# Side-chain requirements for a nanobody against TusB

A surface that mixes hydrophobic and charged groups poses a double problem: a binder has to exclude water from the former while leaving the latter solvated or paired. The site studied here, on the sulfurtransferase complex subunit TusB from Pseudomonadota, combined nonpolar helix and strand surfaces with acidic residues and polar loops. All structures were computed, as was each judgement that a mutation strengthened, weakened or maintained binding.

Target sequence: MSILHTVNKSPFEKSSLDSCLSMAKEGSALLLIEDGIFAALKGTAKESQMKDASQKLKLYVLGPDLKARGMAEERVIEGVEVVDYAGFVDLAAAYDKVSAWV

Starting nanobody sequence: QVQLQESGGGLVQPGGSLRLSCAASGFTSSRIVDSWVRQAPGEGREWVSSITSEDGDTYYADSVKGRFTIARDNVKNTLYLLMDSLKSDDTAVYYCARIDILDDFLYASWGQGTQVTVSS

The two are predicted to dock like this:
């Protein structure tokens, strides 16, 4: 069973990301949405953890949510793919289950 | 969980118009991304359009910009795709999809599809 994980809370407010990364199986996907997009940014305390995770998981961040928070795509860590709404829909369709971490 | 039902497909001549509807029933969250996706015979799925609940912002694939209009009636909980200037390349099964974003959950729901055929 393939799982698309989502994290919508800032890693600087909640441990949702840490929980997701500890439980997600290799080959799963993680999509960062809403305030979760802050985990995808260069120059933060989460950068090293996210780069390590990208070697085991497919990592995505929702571009509209970056834009809504004033973050340029150039700020996104290598290994995290920016997706638009087309990509969001494709991800939702590609996985057997969506599992939200809040 | 949301249930989605499309209608309004049919046979139309090139240059013609159709309106697709997608009736949604069940729980509705405060943040929704509603979309139309199409699949032509022997091809993969192609995203067509999305509309967000937050500001009603609309997004279109380049292949349909200027010809298709997505709209949502929040009172009827119904999504529409107004298709104008139809071409043979628009022939496909059209699916509606809803992503409900909740504090604790995210749900993706799909309709069963409606056939649109554009031929002379």
């Amino acid at each position: 069973m393939s799982i698309l994980h989502t994290v919508n809370k800032s890693p600087f407010e909640k441990s949702s990301l840490d929980s997701c990364l500890s439980m997600a199986k290799e080959g799963s996907a993680l999509l960062l949405i809403e305030d979760g997009i802050f985990a995808a940014l260069k120059g933060t305390a989460k950068e090293s953890q996210m780069k390590d995770a990208s070697q085991k998981l497919k990592l995505y961040v929702l571009g509209p949510d970056l834009k809504a928070r004033g973050m340029a795509e150039e700020r996104v860590i290598e290994g995290v793919e920016v997706v638009d709404y087309a990509g969001f829909v494709d991800l939702a369709a590609a996985y057997d289950k969506v599992s939200a971490w809040v | 969980q949301v249930q989605l039902q499309e209608s309004g497909g049919g046979l139309v001549q090139p240059g013609g118009s159709l309106r697709l509807s997608c009736a949604a029933s069940g729980f509705t969250s405060s943040r929704i991304v509603d979309s139309w996706v199409r699949q032509a015979p022997g091809e993969g799925r192609e995203w067509v359009s999305s509309i967000t609940s937050e500001d009603g912002d609309t997004y279109y694939a380049d292949s349909v910009k200027g010809r298709f209009t997505i709209a949502r009636d929040n009172v009827k909980n119904t999504l529409y795709l107004l298709m104008d200037s139809l071409k043979s390349d628009d022939t496909a099964v059209y699916y509606c999809a809803r992503i409900d974003i909740l504090d604790d959950f995210l749900y993706a729901s799909w309709g069963q599809g409606t056939q649109v055929t554009v031929s002379s």

Residues were numbered sequentially along each chain, without an antibody numbering scheme. In the starting model, the nanobody's binding loops CDR1 and CDR2 met target Tyr85, with CDR1 also reaching Glu34 and Asp65. CDR3 covered target Phe88 and nearby strand residues, while framework tryptophans lay against the helix bearing Val89. Each variant was made from the running best and compared with it.

## 1. Ser30→Arg

Ser30→Arg in CDR1 was predicted to be advantageous and became the running best. Serine had made no steady contact, whereas the longer, positively charged arginine formed a salt bridge with target Glu34. The neighbouring binder Arg31 also gained a hydrogen bond to target Tyr85, so the benefit may have extended beyond the new charge pair.

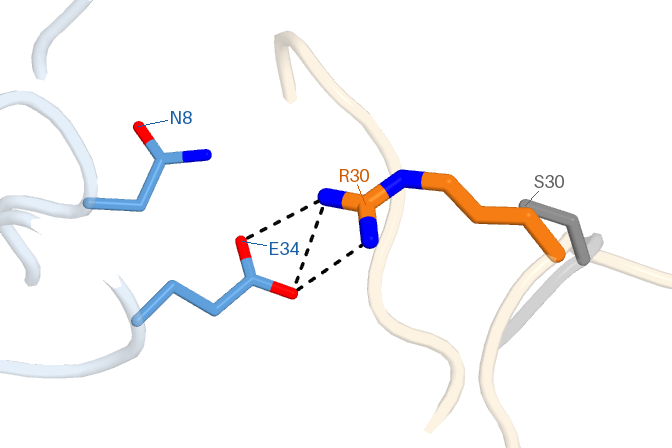
Ser30→Arg, with the old side chain in gray, the new one in orange, and target Asn8 and Glu34 in blue. Each close-up shows one of several predicted models, with close polar atoms joined by dashes; the text follows the consensus of the predictions, so the two can differ.

## 2. Ile99→Trp

In CDR3, Ile99→Trp was expected to reduce affinity sharply and was set aside. Isoleucine had rested against Phe88 and Val89 on the target helix. The variant could not be placed reliably on TusB, so crowding by the large indole ring remained only a plausible explanation.

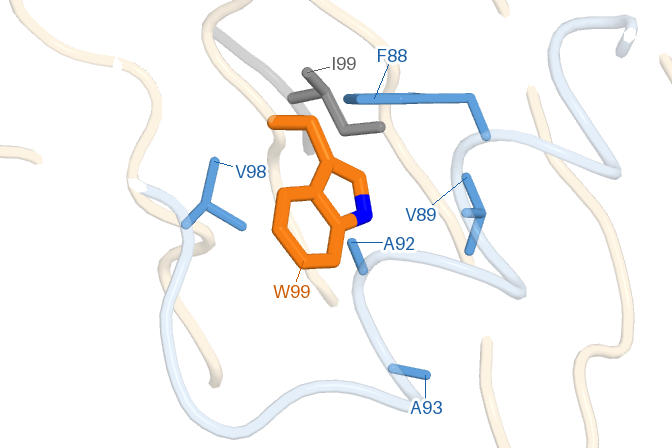
Ile99→Trp beside target Phe88, Val89, Ala92, Ala93 and Val98.

## 3. Asp104→Tyr

The CDR3 mutation Asp104→Tyr was predicted to be severely damaging, and the running best stood. Aspartate had lain against target Val102, but the tyrosine variant had no dependable binding geometry. That modest original contact did not explain so large a loss.

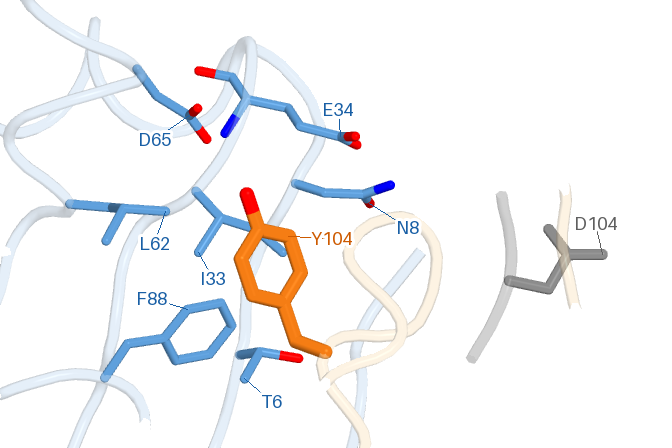
Asp104→Tyr laid onto the earlier design's pose, with target residues including Asn8, Ile33, Glu34 and Phe88.

## 4. Asp104→Val

Asp104→Val was expected to reduce affinity greatly and was discarded. A small hydrophobic residue might seem a natural partner for target Val102, yet no convincing complex emerged. Aspartate may have supported the conformation of CDR3 in this background, although the contacts could not establish that.

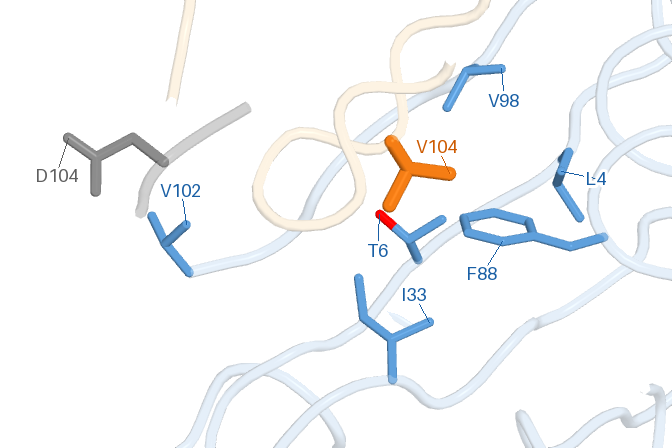
Asp104→Val superimposed on the earlier design's pose, with target residues including Thr6, Phe88, Val98 and Val102.

## 5. Ile99→Val

Shortening a CDR3 side chain through Ile99→Val was predicted to be highly damaging, so isoleucine stayed. Valine kept the contact with target Phe88 but no longer reached Val89, and a new contact between binder Val33 and target Phe88 did not compensate. Together with the tryptophan result, this suggested a space closely matched to isoleucine.

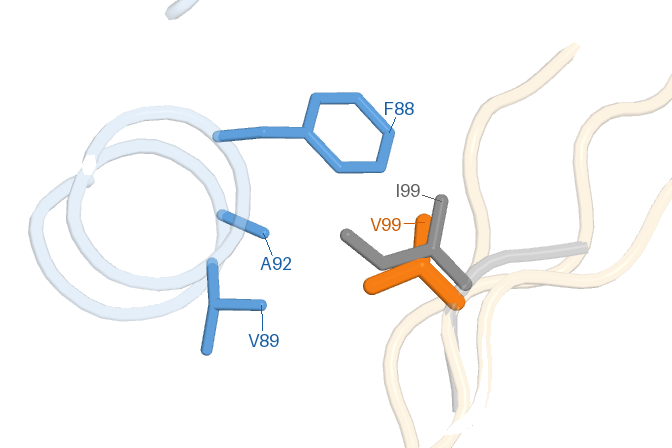
Ile99→Val with target Phe88, Val89 and Ala92.

## 6. Arg31→Tyr

A steep reduction in affinity was expected for Arg31→Tyr in CDR1, and it was rejected. Arginine had formed salt bridges with target Glu34 and Asp65 and a hydrogen bond to Tyr85. The variant's placement was uncertain, but a neutral phenol could not supply the charge that probably suited this acidic patch.

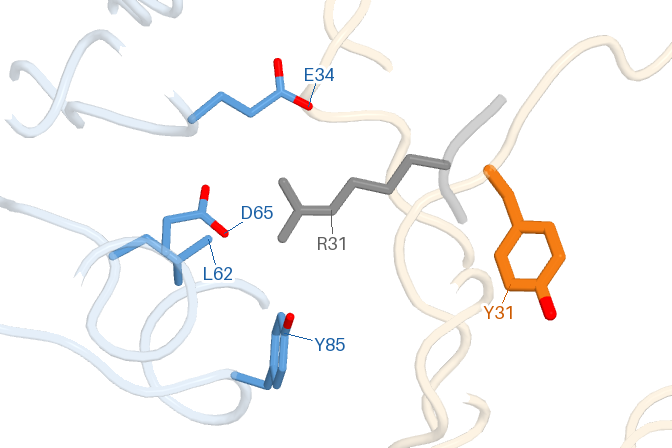
Arg31→Tyr laid onto the earlier design's pose, near target Glu34, Leu62, Asp65 and Tyr85.

## 7. Ile101→Arg

Ile101→Arg in CDR3 was predicted to be strongly damaging and was not retained. Isoleucine had covered part of the ring of target Phe88, and the arginine variant gave no trustworthy model of the complex. Bringing a strongly hydrated charge into a nonpolar contact was a likely cost.

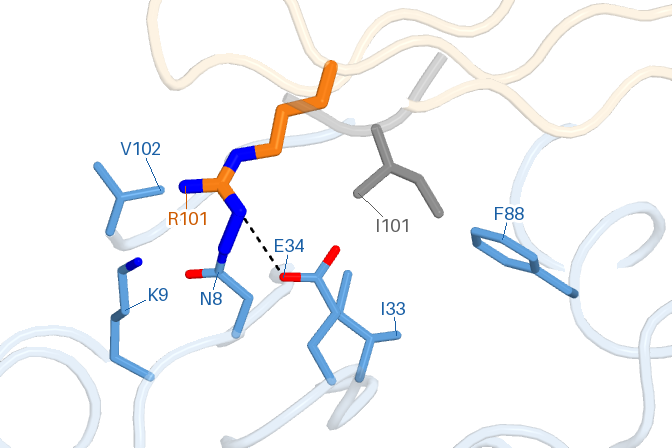
Ile101→Arg among target Asn8, Lys9, Ile33, Glu34, Phe88 and Val102.

## 8. Tyr59→Leu

The CDR2 mutation Tyr59→Leu was expected to reduce affinity substantially, leaving the running best unchanged. The binder's tyrosine had leaned against target Tyr85, whereas the leucine variant had no well-defined orientation. Leucine presumably lacked the reach or flat surface needed to meet that ring, despite being hydrophobic.

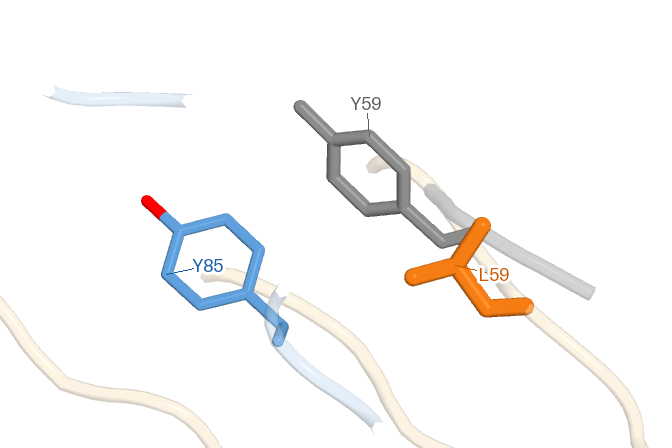
Tyr59→Leu next to target Tyr85.

## 9. Leu106→Val

Leu106→Val in CDR3 was expected to enhance affinity and joined Arg30 in the running best. Leucine had contacted target Phe88 and Val98; valine gave up Phe88 and settled against the strand residues Thr6, Val98 and Ala100. Binder Ile101 also gained contact with target Ile33. The shorter, β-branched side chain may have let the loop sit more snugly on the strands.

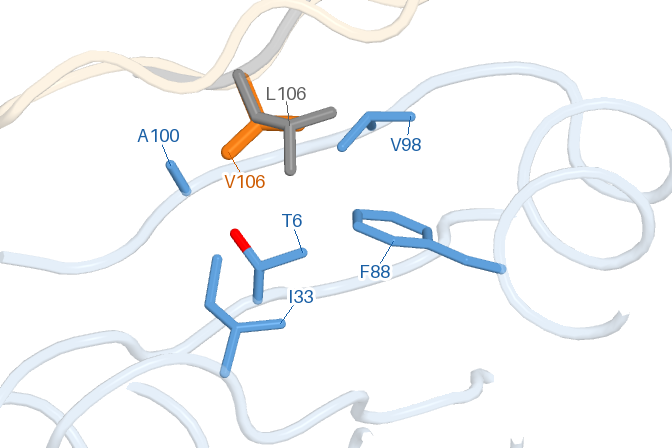
Leu106→Val with target Thr6, Ile33, Phe88, Val98 and Ala100.

## 10. Val33→Ile

In the binder's CDR1, Val33→Ile was predicted to be advantageous and was carried forward. Valine had reached only target Tyr85, while isoleucine spanned Tyr85 and Phe88, about a helical turn apart. Its extra carbon probably filled nonpolar space between the rings. Binder Arg45, in the framework, also came to rest against target Ala93.

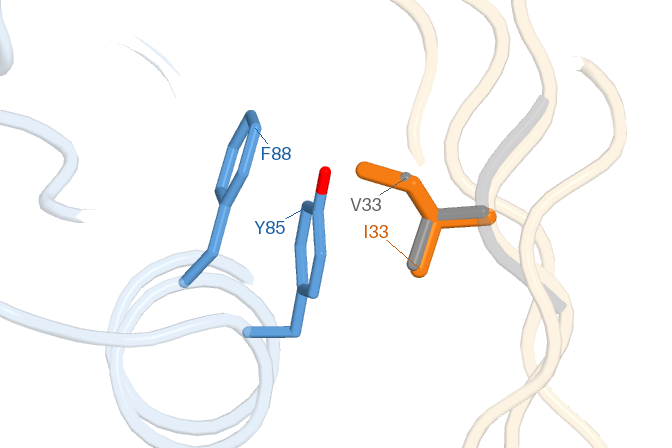
Binder Val33→Ile beside target Tyr85 and Phe88.

## 11. Leu102→Gly

Removing a CDR3 side chain through Leu102→Gly was expected to enhance affinity, and this variant became the running best. Leucine and glycine alike only grazed target Asn8. However, the adjacent binder Asp103 gained backbone hydrogen bonds with target Asn8 and Lys9. Glycine permits backbone angles unfavorable to other residues and may have helped CDR3 adapt to the target.

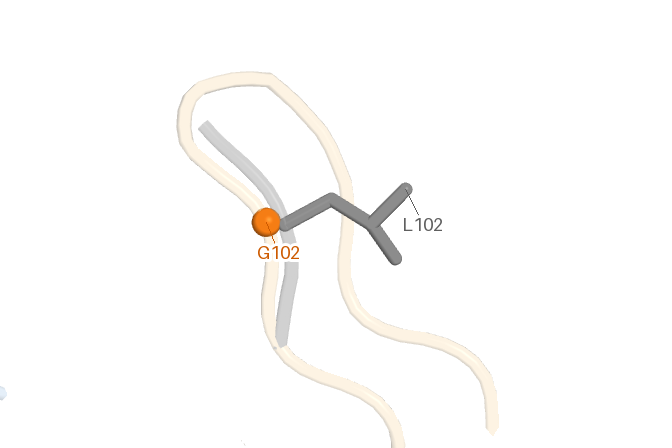
Leu102→Gly, with no target residue close enough to be drawn.

## 12. Val106→Met

Val106→Met was predicted to be damaging, and valine was kept. Methionine retained target Thr6 and Val98 but exchanged Ala100 for Phe88. Meanwhile, binder Ile33 lost its own contact with Phe88, and binder Asp103 lost its backbone hydrogen bond with target Asn8. The longer chain appeared to reach the ring at the expense of other interactions.

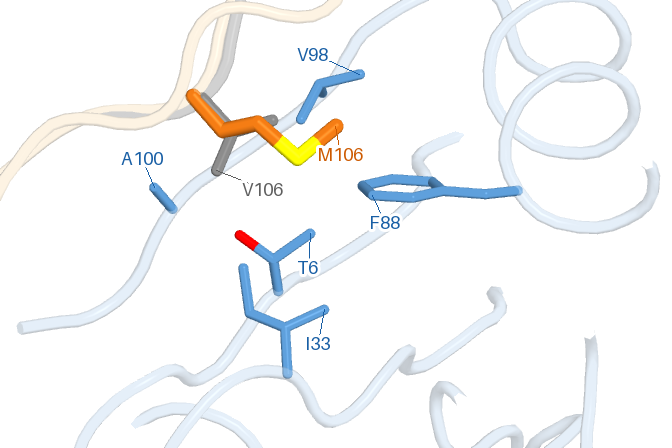
Val106→Met among target Thr6, Ile33, Phe88, Val98 and Ala100.

## 13. Arg31→His

With Arg31→His, affinity was expected to fall markedly, so arginine remained. Histidine, shorter and mostly neutral, only brushed target Glu34 and reproduced neither the salt bridges to Glu34 and Asp65 nor the hydrogen bond to Tyr85. Binder Ser35 also parted from target Val89, and binder Asp103 lost its backbone bonds with target Asn8 and Lys9. Arg31 thus seemed to help position the wider interface.

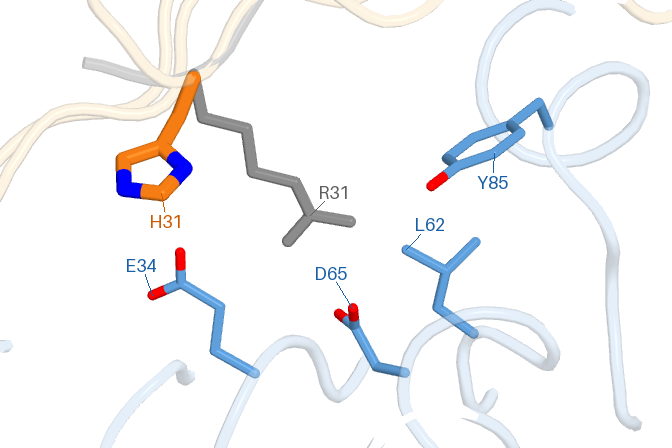
Arg31→His near target Glu34, Leu62, Asp65 and Tyr85.

## 14. Val106→Thr

Val106→Thr was predicted to be tolerated, with too little change to displace the running best. Threonine, similar to valine in shape, stayed against target Thr6 and Val98 and hydrogen-bonded to Thr6, but lost Ala100. Binder Gly102 gained a backbone hydrogen bond with target Asn8 and binder Arg31 added packing against target Glu34, while binder Ile101 left target Phe88. These gains and losses apparently balanced.

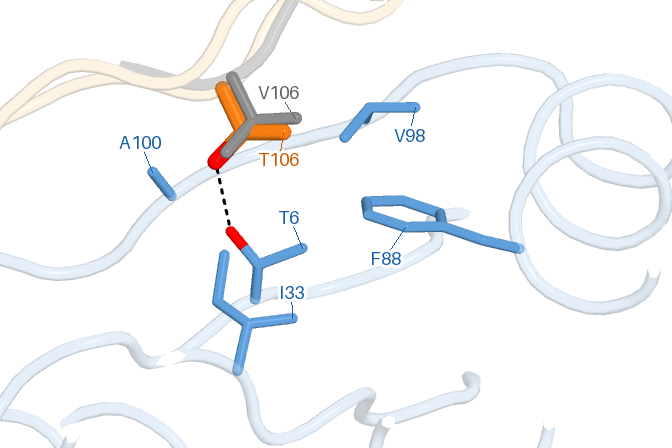
Val106→Thr with target Thr6, Ile33, Phe88, Val98 and Ala100.

## 15. Ser35→Met

The CDR1 mutation Ser35→Met was predicted to be severely damaging and was dropped. Methionine added target Tyr85 to serine's contact with Val89, and binder Val106 and Trp110 gained target Phe88 and Val89, respectively. However, binder Ile33 lost Phe88, and hydrogen bonds disappeared from binder Arg31 to target Tyr85 and from binder Arg45 to the target Ala93 backbone. The added bulk probably disturbed the fit along the helix.

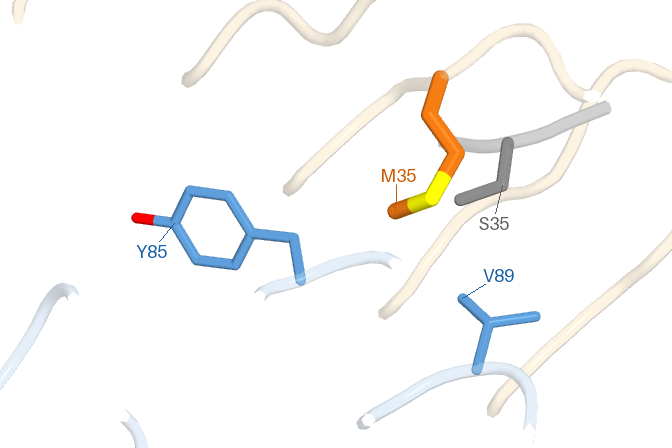
Ser35→Met beside target Tyr85 and Val89.

## 16. Ile101→Arg

Repeated in the updated running best, Ile101→Arg was expected to reduce affinity drastically and was again rejected. Arginine kept target Phe88, lost target Ile33 and formed a salt bridge with Asp65. At the same time, binder Arg31 lost its bonds to target Asp65 and Tyr85, and binder Arg30 its bridge to Glu34. The new charge seemed to compete for an acidic patch that CDR1 already served.

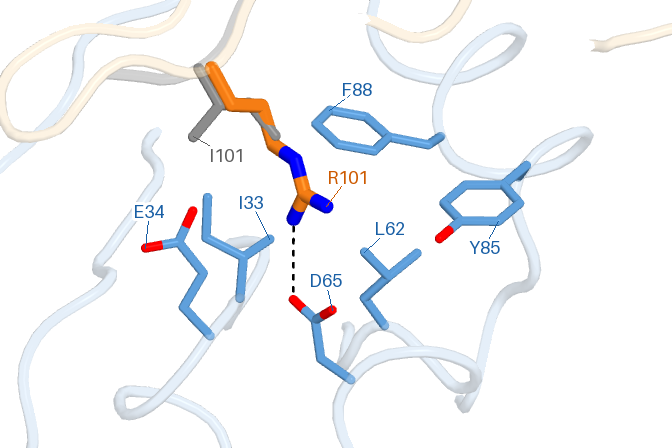
Ile101→Arg with target Ile33, Glu34, Leu62, Asp65, Tyr85 and Phe88.

## 17. Ser50→Thr

Ser50→Thr in CDR2 was expected to leave affinity essentially unchanged and was not adopted. Serine had lain at the edge of contact with target Tyr85 and Val89, whereas threonine rested against Tyr85. There appeared to be room for an extra methyl group but little benefit from it.

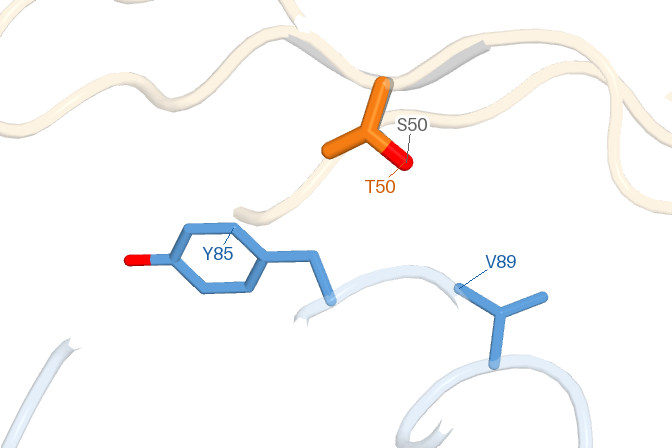
Ser50→Thr near target Tyr85 and Val89.

## 18. Asp104→Phe

Asp104→Phe was predicted to be tolerated, although the running best kept aspartate. Phenylalanine only skimmed target Val102, against which aspartate had packed. Binder Ile101 lost target Phe88, and binder Asp103 lost its backbone bonds with target Asn8 and Lys9. The contacts explained neither the neutral outcome nor the contrast with tyrosine and valine, which had been tested before the changes at binder positions 33, 102 and 106.

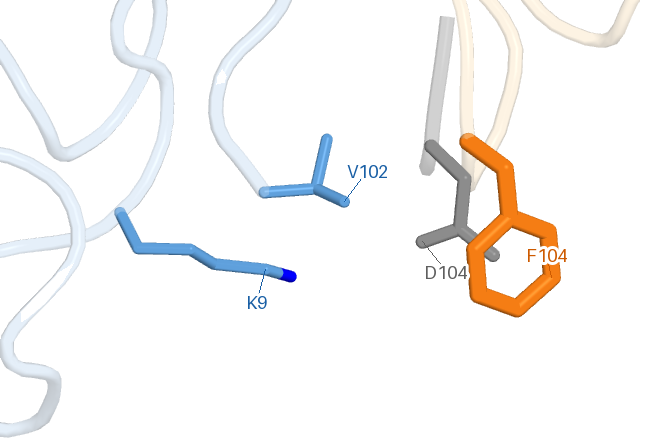
Asp104→Phe with target Lys9 and Val102.

## 19. Val106→Phe

A large reduction in affinity was expected for Val106→Phe, and valine was retained. The ring kept target Thr6 and Val98 and reached target Ile33 and Phe88, but lost Ala100. Binder Arg31 and Arg45 lost their hydrogen bonds to target Tyr85 and the Ala93 backbone, respectively, and binder Ser35 separated from target Val89. As with methionine, local bulk seemed to unsettle more distant parts of the interface.

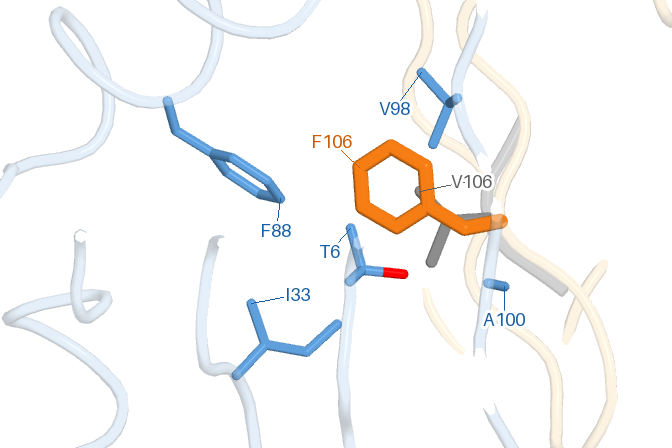
Val106→Phe among target Thr6, Ile33, Phe88, Val98 and Ala100.

## The resulting design and the preferences of the site

The best design carried Ser30→Arg + Val33→Ile + Leu102→Gly + Leu106→Val. Together these mutations were expected to enhance affinity greatly over the start, and the interface was modelled with confidence.

Final nanobody sequence: QVQLQESGGGLVQPGGSLRLSCAASGFTSRRIIDSWVRQAPGEGREWVSSITSEDGDTYYADSVKGRFTIARDNVKNTLYLLMDSLKSDDTAVYYCARIDIGDDFVYASWGQGTQVTVSS

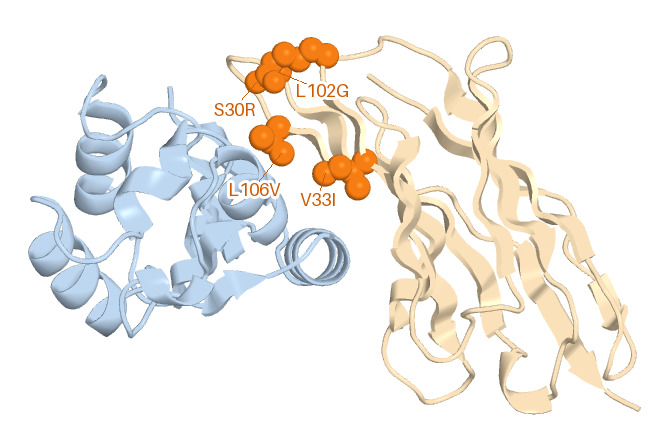
The whole final complex, with TusB in pale blue, the nanobody in pale orange and the side chains that differ from the start as orange spheres.

At the acidic patch of target Glu34 and Asp65, the predictions favored long, positive side chains, supplied by binder Arg30 and Arg31. Over target Tyr85, Phe88 and Val89, they favored isoleucines at binder positions 33, 99 and 101, an aromatic tyrosine at 59 and a small residue at 35, with serine or threonine acceptable at 50. Framework Arg45, Trp47 and Trp110 and CDR2 Thr52 also contacted this helix but were not varied. Against the target strands, binder position 106 was best served by compact, β-branched valine or threonine, and glycine was preferred to leucine at 102. Aspartate remained the cautious choice at 104, where replacements gave mixed results.

The predictions argued against removing the charge at binder position 31, adding one at 101, resizing Ile99, exchanging the ring at 59 for leucine, or placing bulky residues at 35 and 106. Overall, they favored side chains that fitted the available space while preserving the CDR1 salt bridges and the packing along the target helix.